# Side-chain substitutions in a nanobody directed at KhpA

The site on the bacterial RNA-binding protein KhpA posed a mixed chemical problem. Glycines left stretches of backbone exposed, aliphatic side chains offered nonpolar surface, and acidic and basic groups lay among them. A binder had to cover this surface while compensating the polar groups from which it displaced water.

Target sequence: MYDYTELVSYIVRSIVSKPDDVTVMLVEGDRTNRVEVRLAAEDVGKVIGRGGRNIDAIRSVVRAAALKNHDRVMVEIV

Starting nanobody (VHH) sequence: QVQLQESGGGLVQAGGSLRLSCKASGIILEDYFITWYRQAPGKERELVALIFDDDDTYTVDSVKGRFTISRDNVQNTVYLEMNNLKPEDTAVYYCNAGRGESTRGYWGQGTQVTVSS

In silico complex, binder last:
């Protein structure tokens, strides 16, 4: 499977203040795989962004890669 | 000295409602984004909701439509209104205050929510 965790990790580490606290894991599901992002609580707002603008942008990039690879992938902050 | 204190937890039957409070002293919550997390026994802590300093909000999909986060700047308090509670919502709920370029965040000690079926 394409490594969505490396893609998401690069983006998230680029915008947070504690990049060493970022963990990104792929959790395979029945129909949809989840990319779970764990990070310092103080950084959650930066990754989500006002109006969800940042998390939506991350999801759009991942969705484009998922369509190319015929995957169903959802990015979730946990 | 900065302190966050959660309250409002308790035992409730499925379908019920609770309102959690996160009251701050030593900081002005208006300047912070406030996050609610929860942690069930044997599980990792997970994000529930957050509110930005301009009152924009975000809730995770598993609680969307059931939980609402809000802020009262006069009382220096953030709330989590929880409706239609399910046994899966059973956890200790924590608030966190974070801001901007600061690496320092503040945590409360948590309040237990138990939802019986």
């Amino acid at each position: 499977m394409y490594d969505y965790t490396e893609l998401v990790s690069y983006i998230v580490r680029s915008i947070v203040s504690k990049p060493d606290d970022v963990t990104v894991m792929l959790v395979e599901g029945d129909r949809t795989n989840r990319v779970e992002v764990r990070l310092a609580a103080e950084d959650v707002g930066k990754v989500i962004g006002r109006g969800g603008r940042n998390i939506d942008a991350i999801r759009s990039v991942v969705r484009a890669a998922a369509l190319k690879n015929h995957d169903r992938v959802m990015v979730e902050i946990v | 000295q900065v302190q966050l204190q959660e309250s409002g937890g308790g035992l409730v039957q499925a379908g019920g409602s609770l309102r959690l409070s996160c009251k701050a002293s030593g900081i002005i919550l208006e300047d912070y984004f406030i996050t609610w997390y929860r942690q069930a026994p044997g599980k990792e802590r997970e994000l529930v909701a957050l509110i930005f300093d301009d009152d924009d909000t975000y809730t995770v999909d598993s609680v969307k439509g059931r939980f609402t986060i809000s802020r009262d700047n006069v009382q220096n308090t953030v709330y989590l209104e929880m409706n239609n509670l399910k046994p899966e919502d059973t956890a200790v709920y924590y608030c966190n205050a974070g801001r901007g370029e600061s690496t320092r965040g503040y945590w409360g000690q948590g309040t237990q929510v138990t939802v019986s079926s």

All structures and outcomes below were predicted by a structural model and, although plausible, have not been verified by experiment. Numbering is sequential along each chain and follows no antibody scheme.

In the starting complex, nanobody framework residues met target R38, A41, V44, I77 and V78. CDR1 touched target E42 and G45, CDR2 covered G45 and I48 through G51, and CDR3 reached K18, A41, E42 and K46. Each design made one nanobody substitution in the parent, meaning the best design up to that point.

## D53G

In CDR2, D53 formed a salt bridge with target R50. The D53G variant, set against the parent, was predicted to be a roughly equivalent binder. Glycine made no lasting contact, suggesting that this ion pair contributed little, as is common for charges exposed to water. The starting design remained the parent.

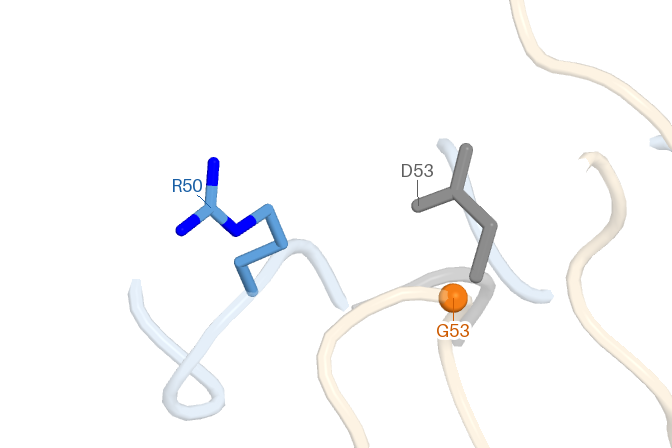
D53G beside target R50, with the old side chain in gray, the new one in orange and target residues in blue. The close-ups each come from a single predicted structure, whose polar contacts are dashed; the discussion ignores those that don't recur across predictions.

## G98A

G98 in CDR3 had no persistent contact with the target. Owing to G98A, the modelled interaction was reinforced. The new methyl group rested against target E42, probably filling a small gap, and alanine may also have restricted the backbone. G98A was carried forward.

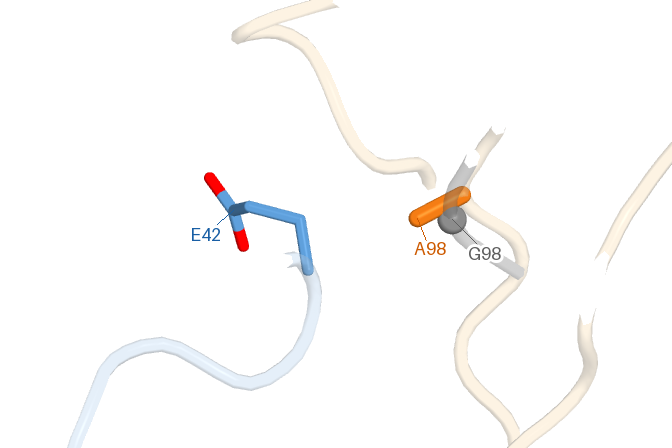
G98A with target E42.

## N96L

The nanobody was changed by N96L, at a CDR3 position that lay against target A41. Predicted binding was impaired, and asparagine was kept. Leucine still touched A41, so the contacts did not explain the decline; its bulkier, nonpolar end may have fitted less well than the flat amide.

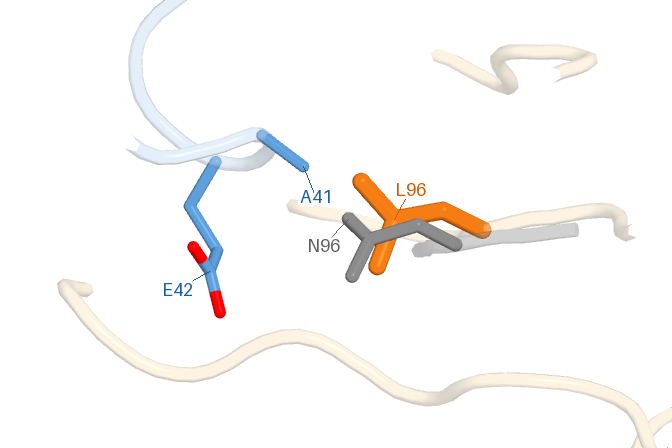
N96L with target A41 and E42.

## T103Y

T103 in CDR3 made a backbone hydrogen bond to target K18. Compared with the parent, the T103Y variant was a weaker binder in the model. Tyrosine leaned on target S17, but the bond to K18 was absent. Accommodating the ring plausibly displaced the loop backbone, and the substitution was dropped.

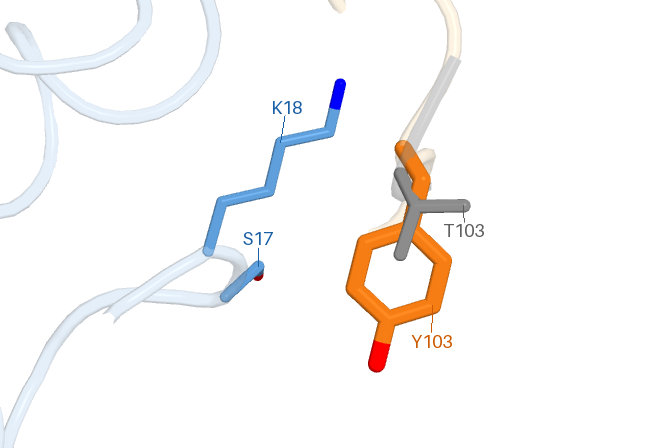
T103Y with target S17 and K18.

## T35A

T35 in CDR1 only grazed target A41. With T35A, the predicted interaction was severely undermined, and the model could not place the nanobody reliably. So marginal a contact did not account for the effect. Threonine may instead have supported neighbouring side chains of the binding face, and it was retained.

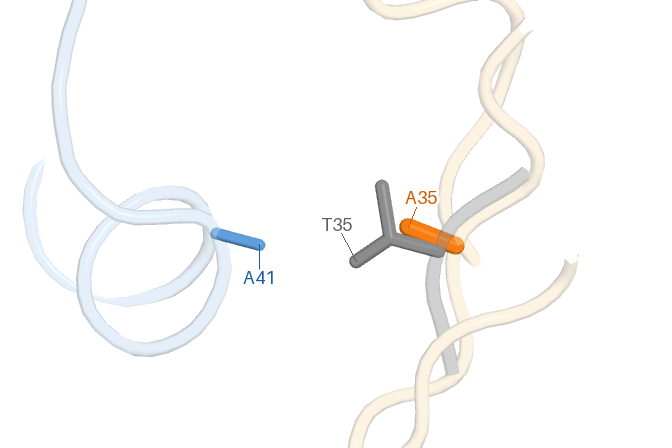
T35A with target A41.

## D55G

D55G removed a CDR2 carboxylate that had no regular partner on the target. Essentially no net effect on computed binding followed. Glycine also stayed out of contact, consistent with a position peripheral to the interface. The parent was unchanged.

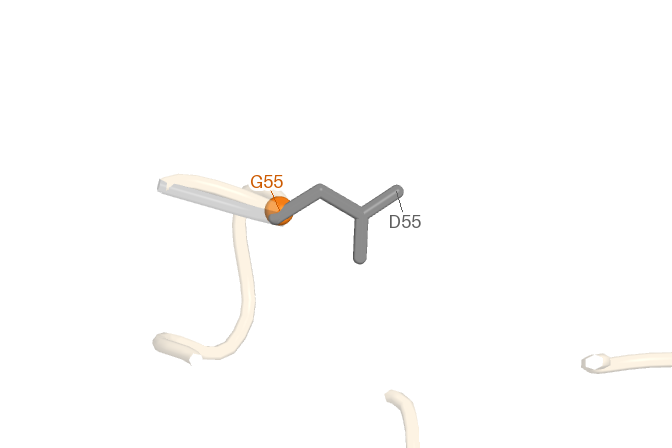
D55G, with no target residue near enough to be drawn.

## D54Y

D54 in CDR2 lay against target R50 and formed a salt bridge with it. The D54Y variant was predicted to bind more weakly than the parent and was set aside. Tyrosine preserved the packing on R50 but could not pair with its charge, so the ring was apparently an inadequate replacement for the compact carboxylate.

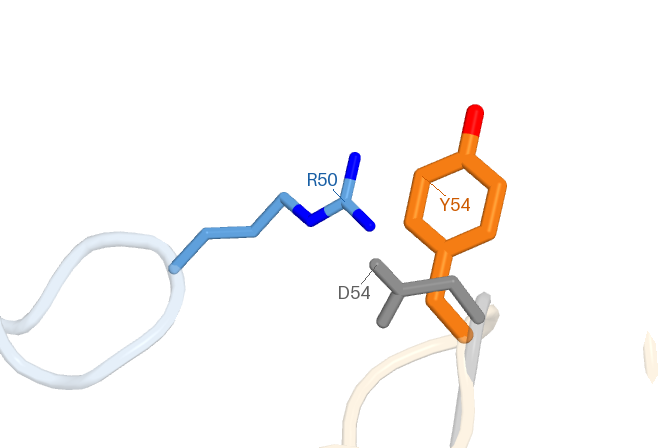
D54Y with target R50.

## G105S

In the parent, G105 of CDR3 made only glancing contact with target E42. As a result of G105S, the computed interaction was strengthened. Serine both packed against E42 and hydrogen-bonded to it, probably because a short hydroxyl donor could reach the carboxylate without crowding it. The parent became G98A + G105S.

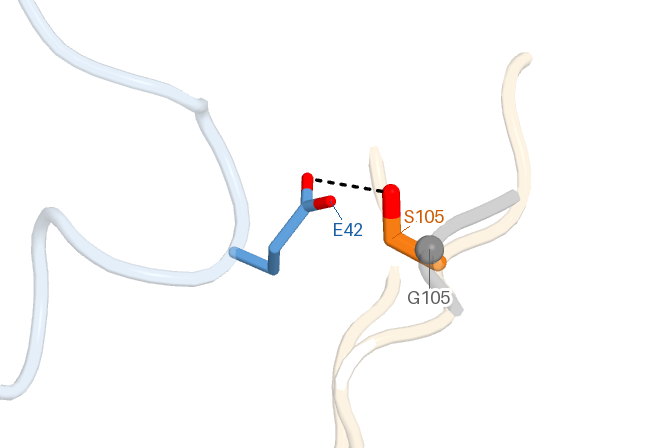
G105S with target E42.

## D54Y revisited

D54Y was introduced into the new parent, where D54 still packed and paired its charge with target R50. The consequence for predicted binding was again impairment. Tyrosine kept only the packing. Elsewhere, nanobody F52 gained contact with target I48, and nanobody Y58 a hydrogen bond to target R59, but these evidently did not compensate. Aspartate was retained.

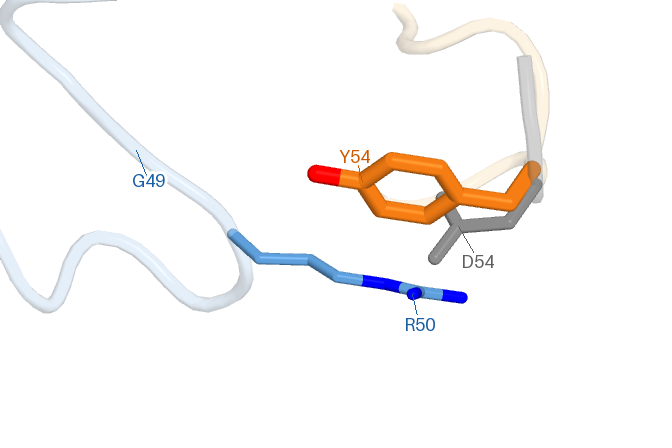
D54Y with target G49 and R50.

## N96R

N96R placed arginine at the CDR3 position where asparagine touched target A41. Relative to the parent, the variant was predicted to be a far weaker binder, and it was discarded. No dependable bound arrangement emerged, so new contacts could not be assigned. Together with N96L, the result suggested a confined position that tolerated neither a branched hydrocarbon nor a long cation well.

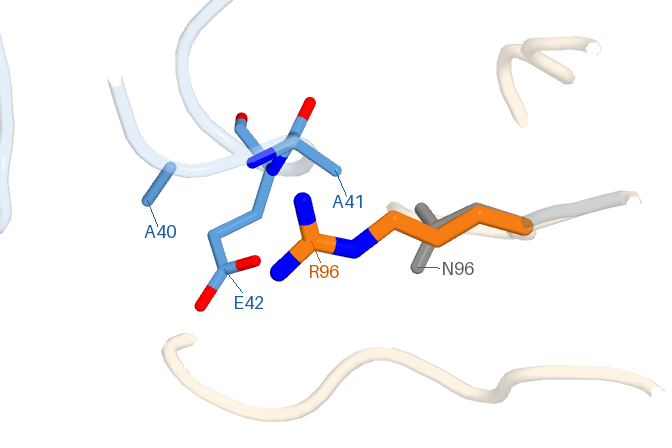
N96R superimposed on the parent's pose, with target A40, A41 and E42.

## L29F

L29 in CDR1 did not consistently touch the target. After L29F, the modelled interaction was largely undisturbed. Phenylalanine found no partner either, so its added surface presumably lay outside the interface. The substitution was not adopted.

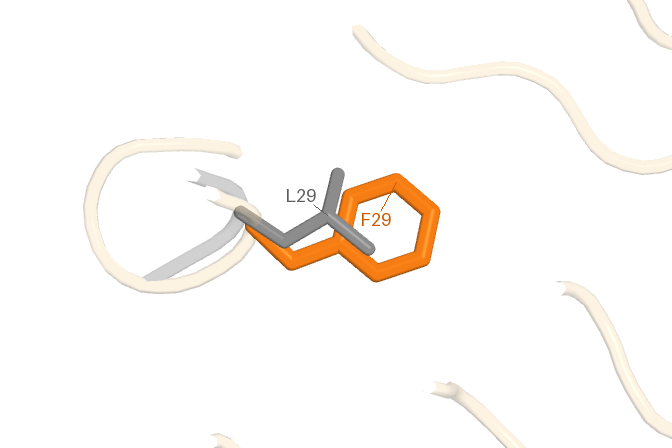
L29F, with no target residue close enough to be shown.

## S105K

S105K replaced the CDR3 serine that packed against and hydrogen-bonded to target E42. A large impairment of predicted binding followed, and serine was kept. Lysine maintained the packing and formed a salt bridge with E42, but it also brought its positive charge close to target K18. Nanobody T103 lost its backbone hydrogen bond to that same residue. Repulsion and loop displacement probably outweighed the new ion pair, whereas neutral serine had engaged E42 without either cost.

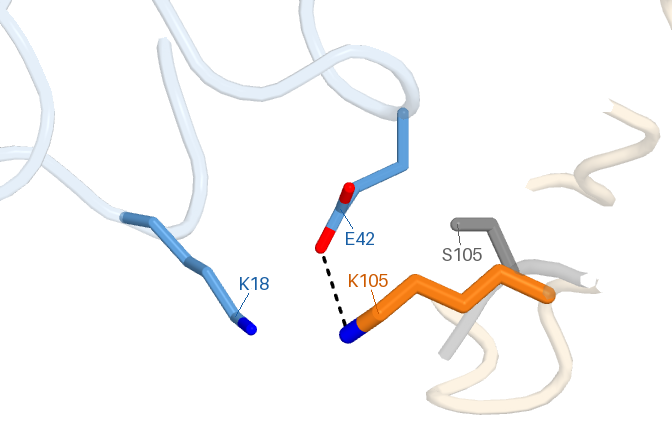
S105K with target K18 and E42.

## G100L

G100 in CDR3 only brushed target K46 in the parent. The G100L variant was, by comparison, a stronger predicted binder. Leucine packed against target G45 and made a backbone hydrogen bond to K46. In addition, nanobody S102 gained a backbone hydrogen bond to target K46, and nanobody T103 settled against target S17. Covering the exposed glycine with a nonpolar side chain may have seated the whole loop more closely. The parent became G98A + G100L + G105S.

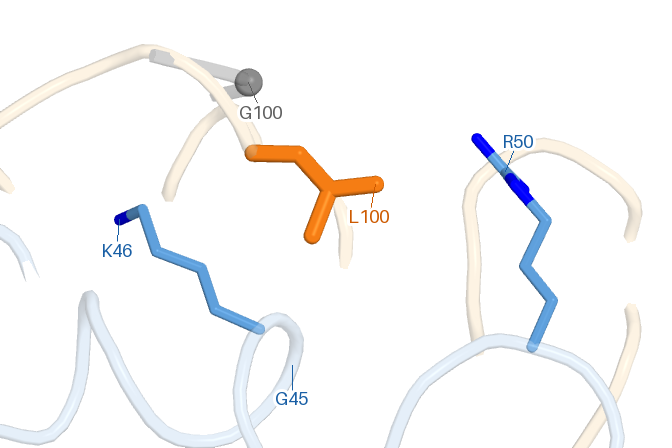
G100L with target G45, K46 and R50.

## F52K

The ring of F52 in CDR2 spanned target G45, I48, G49 and R50. Because of F52K, the modelled interaction was greatly weakened. Lysine kept only the contact with I48, and the losses spread: nanobody F33, L47 and D54 no longer packed against target E42, V44 and R50, respectively. A flexible cation was probably a poor cover for this glycine-rich patch, particularly beside an arginine. The parent stood.

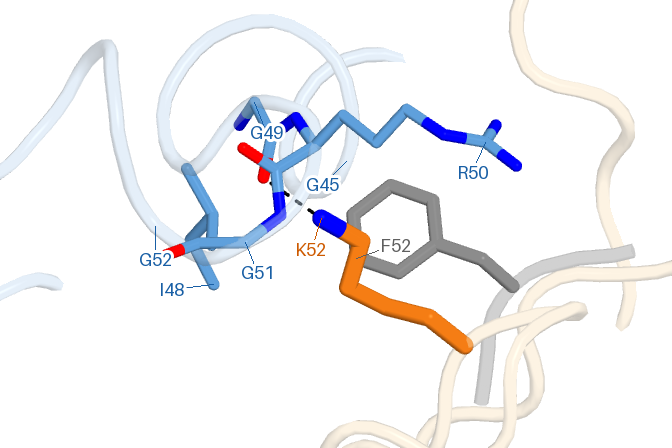
F52K with target G45, I48, G49, R50, G51 and G52.

## F52H

F52H exchanged the same phenylalanine, lying across target G45, I48, G49 and R50, for a smaller and more polar ring. The result was impaired binding in the model, though less so than with lysine. Histidine held G45, G49 and R50 but lost I48, while nanobody L50 gained contact with target V44. The two substitutions suggested that a flat ring suited the exposed backbone and that a larger, nonpolar one better matched the isoleucine. Phenylalanine was retained.

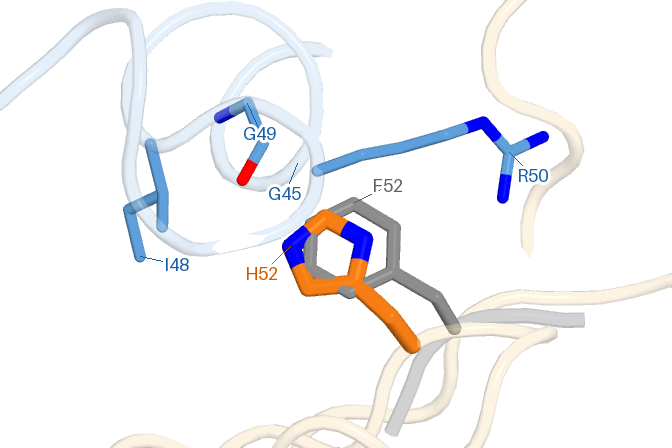
F52H with target G45, I48, G49 and R50.

## D56S

D56 in CDR2 hydrogen-bonded to the backbone of target G51. Set against the parent, the D56S variant was predicted to be a stronger binder, and it was carried forward. Serine preserved that bond, while nanobody D54 lost its salt bridge with target R50 and nanobody N96 its contact with target A41. These changes did not explain the gain. One possibility was that a neutral hydroxyl cost less to remove from water than a carboxylate, especially in an already acidic loop.

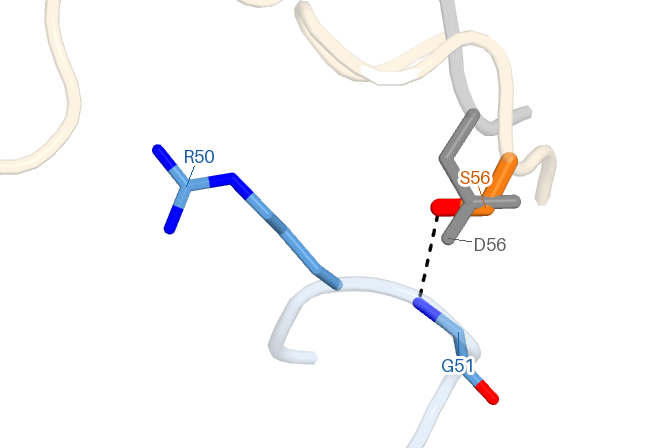
D56S with target R50 and G51.

## G98A + G105S + G100L + D56S

The best design combined these four substitutions. It was predicted to bind far better than the starting nanobody, and its interface was modelled with confidence.

Final sequence: QVQLQESGGGLVQAGGSLRLSCKASGIILEDYFITWYRQAPGKERELVALIFDDDSTYTVDSVKGRFTISRDNVQNTVYLEMNNLKPEDTAVYYCNAARLESTRSYWGQGTQVTVSS

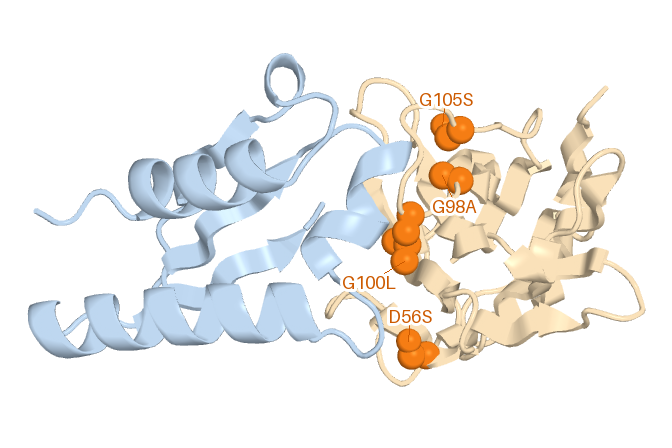
The whole final complex, with the target in pale blue, the nanobody in pale orange and side chains that differ from the start as orange spheres.

## What the predictions favored at this site

In CDR2, the predictions favored a nonpolar aromatic ring at position 52, covering target G45, I48, G49 and R50, and a small neutral hydroxyl at position 56 for the backbone of target G51. Aspartate was preferred to tyrosine at position 54, although its salt bridge was absent from the final model, where nanobody D53 still paired with target R50.

In CDR3, modelled binding improved when glycines near the target acquired suitable side chains: alanine at 98 and serine at 105 against target E42, and leucine at 100 against target G45 and, in the final complex, R50. Nanobody T35, N96 and T103 were better than every replacement tried, despite their modest contacts. Framework residues Y37, E44, R45, L47 and W107 kept their contacts from the start in the final model, but were never varied.

The predictions disfavored added bulk at nanobody positions 96 and 103, truncation at 35, and polar or charged replacements at 52. They also disfavored lysine at 105, where pairing with target E42 meant approaching target K18, so a short, neutral hydrogen-bond donor was the preferred partner for that acid.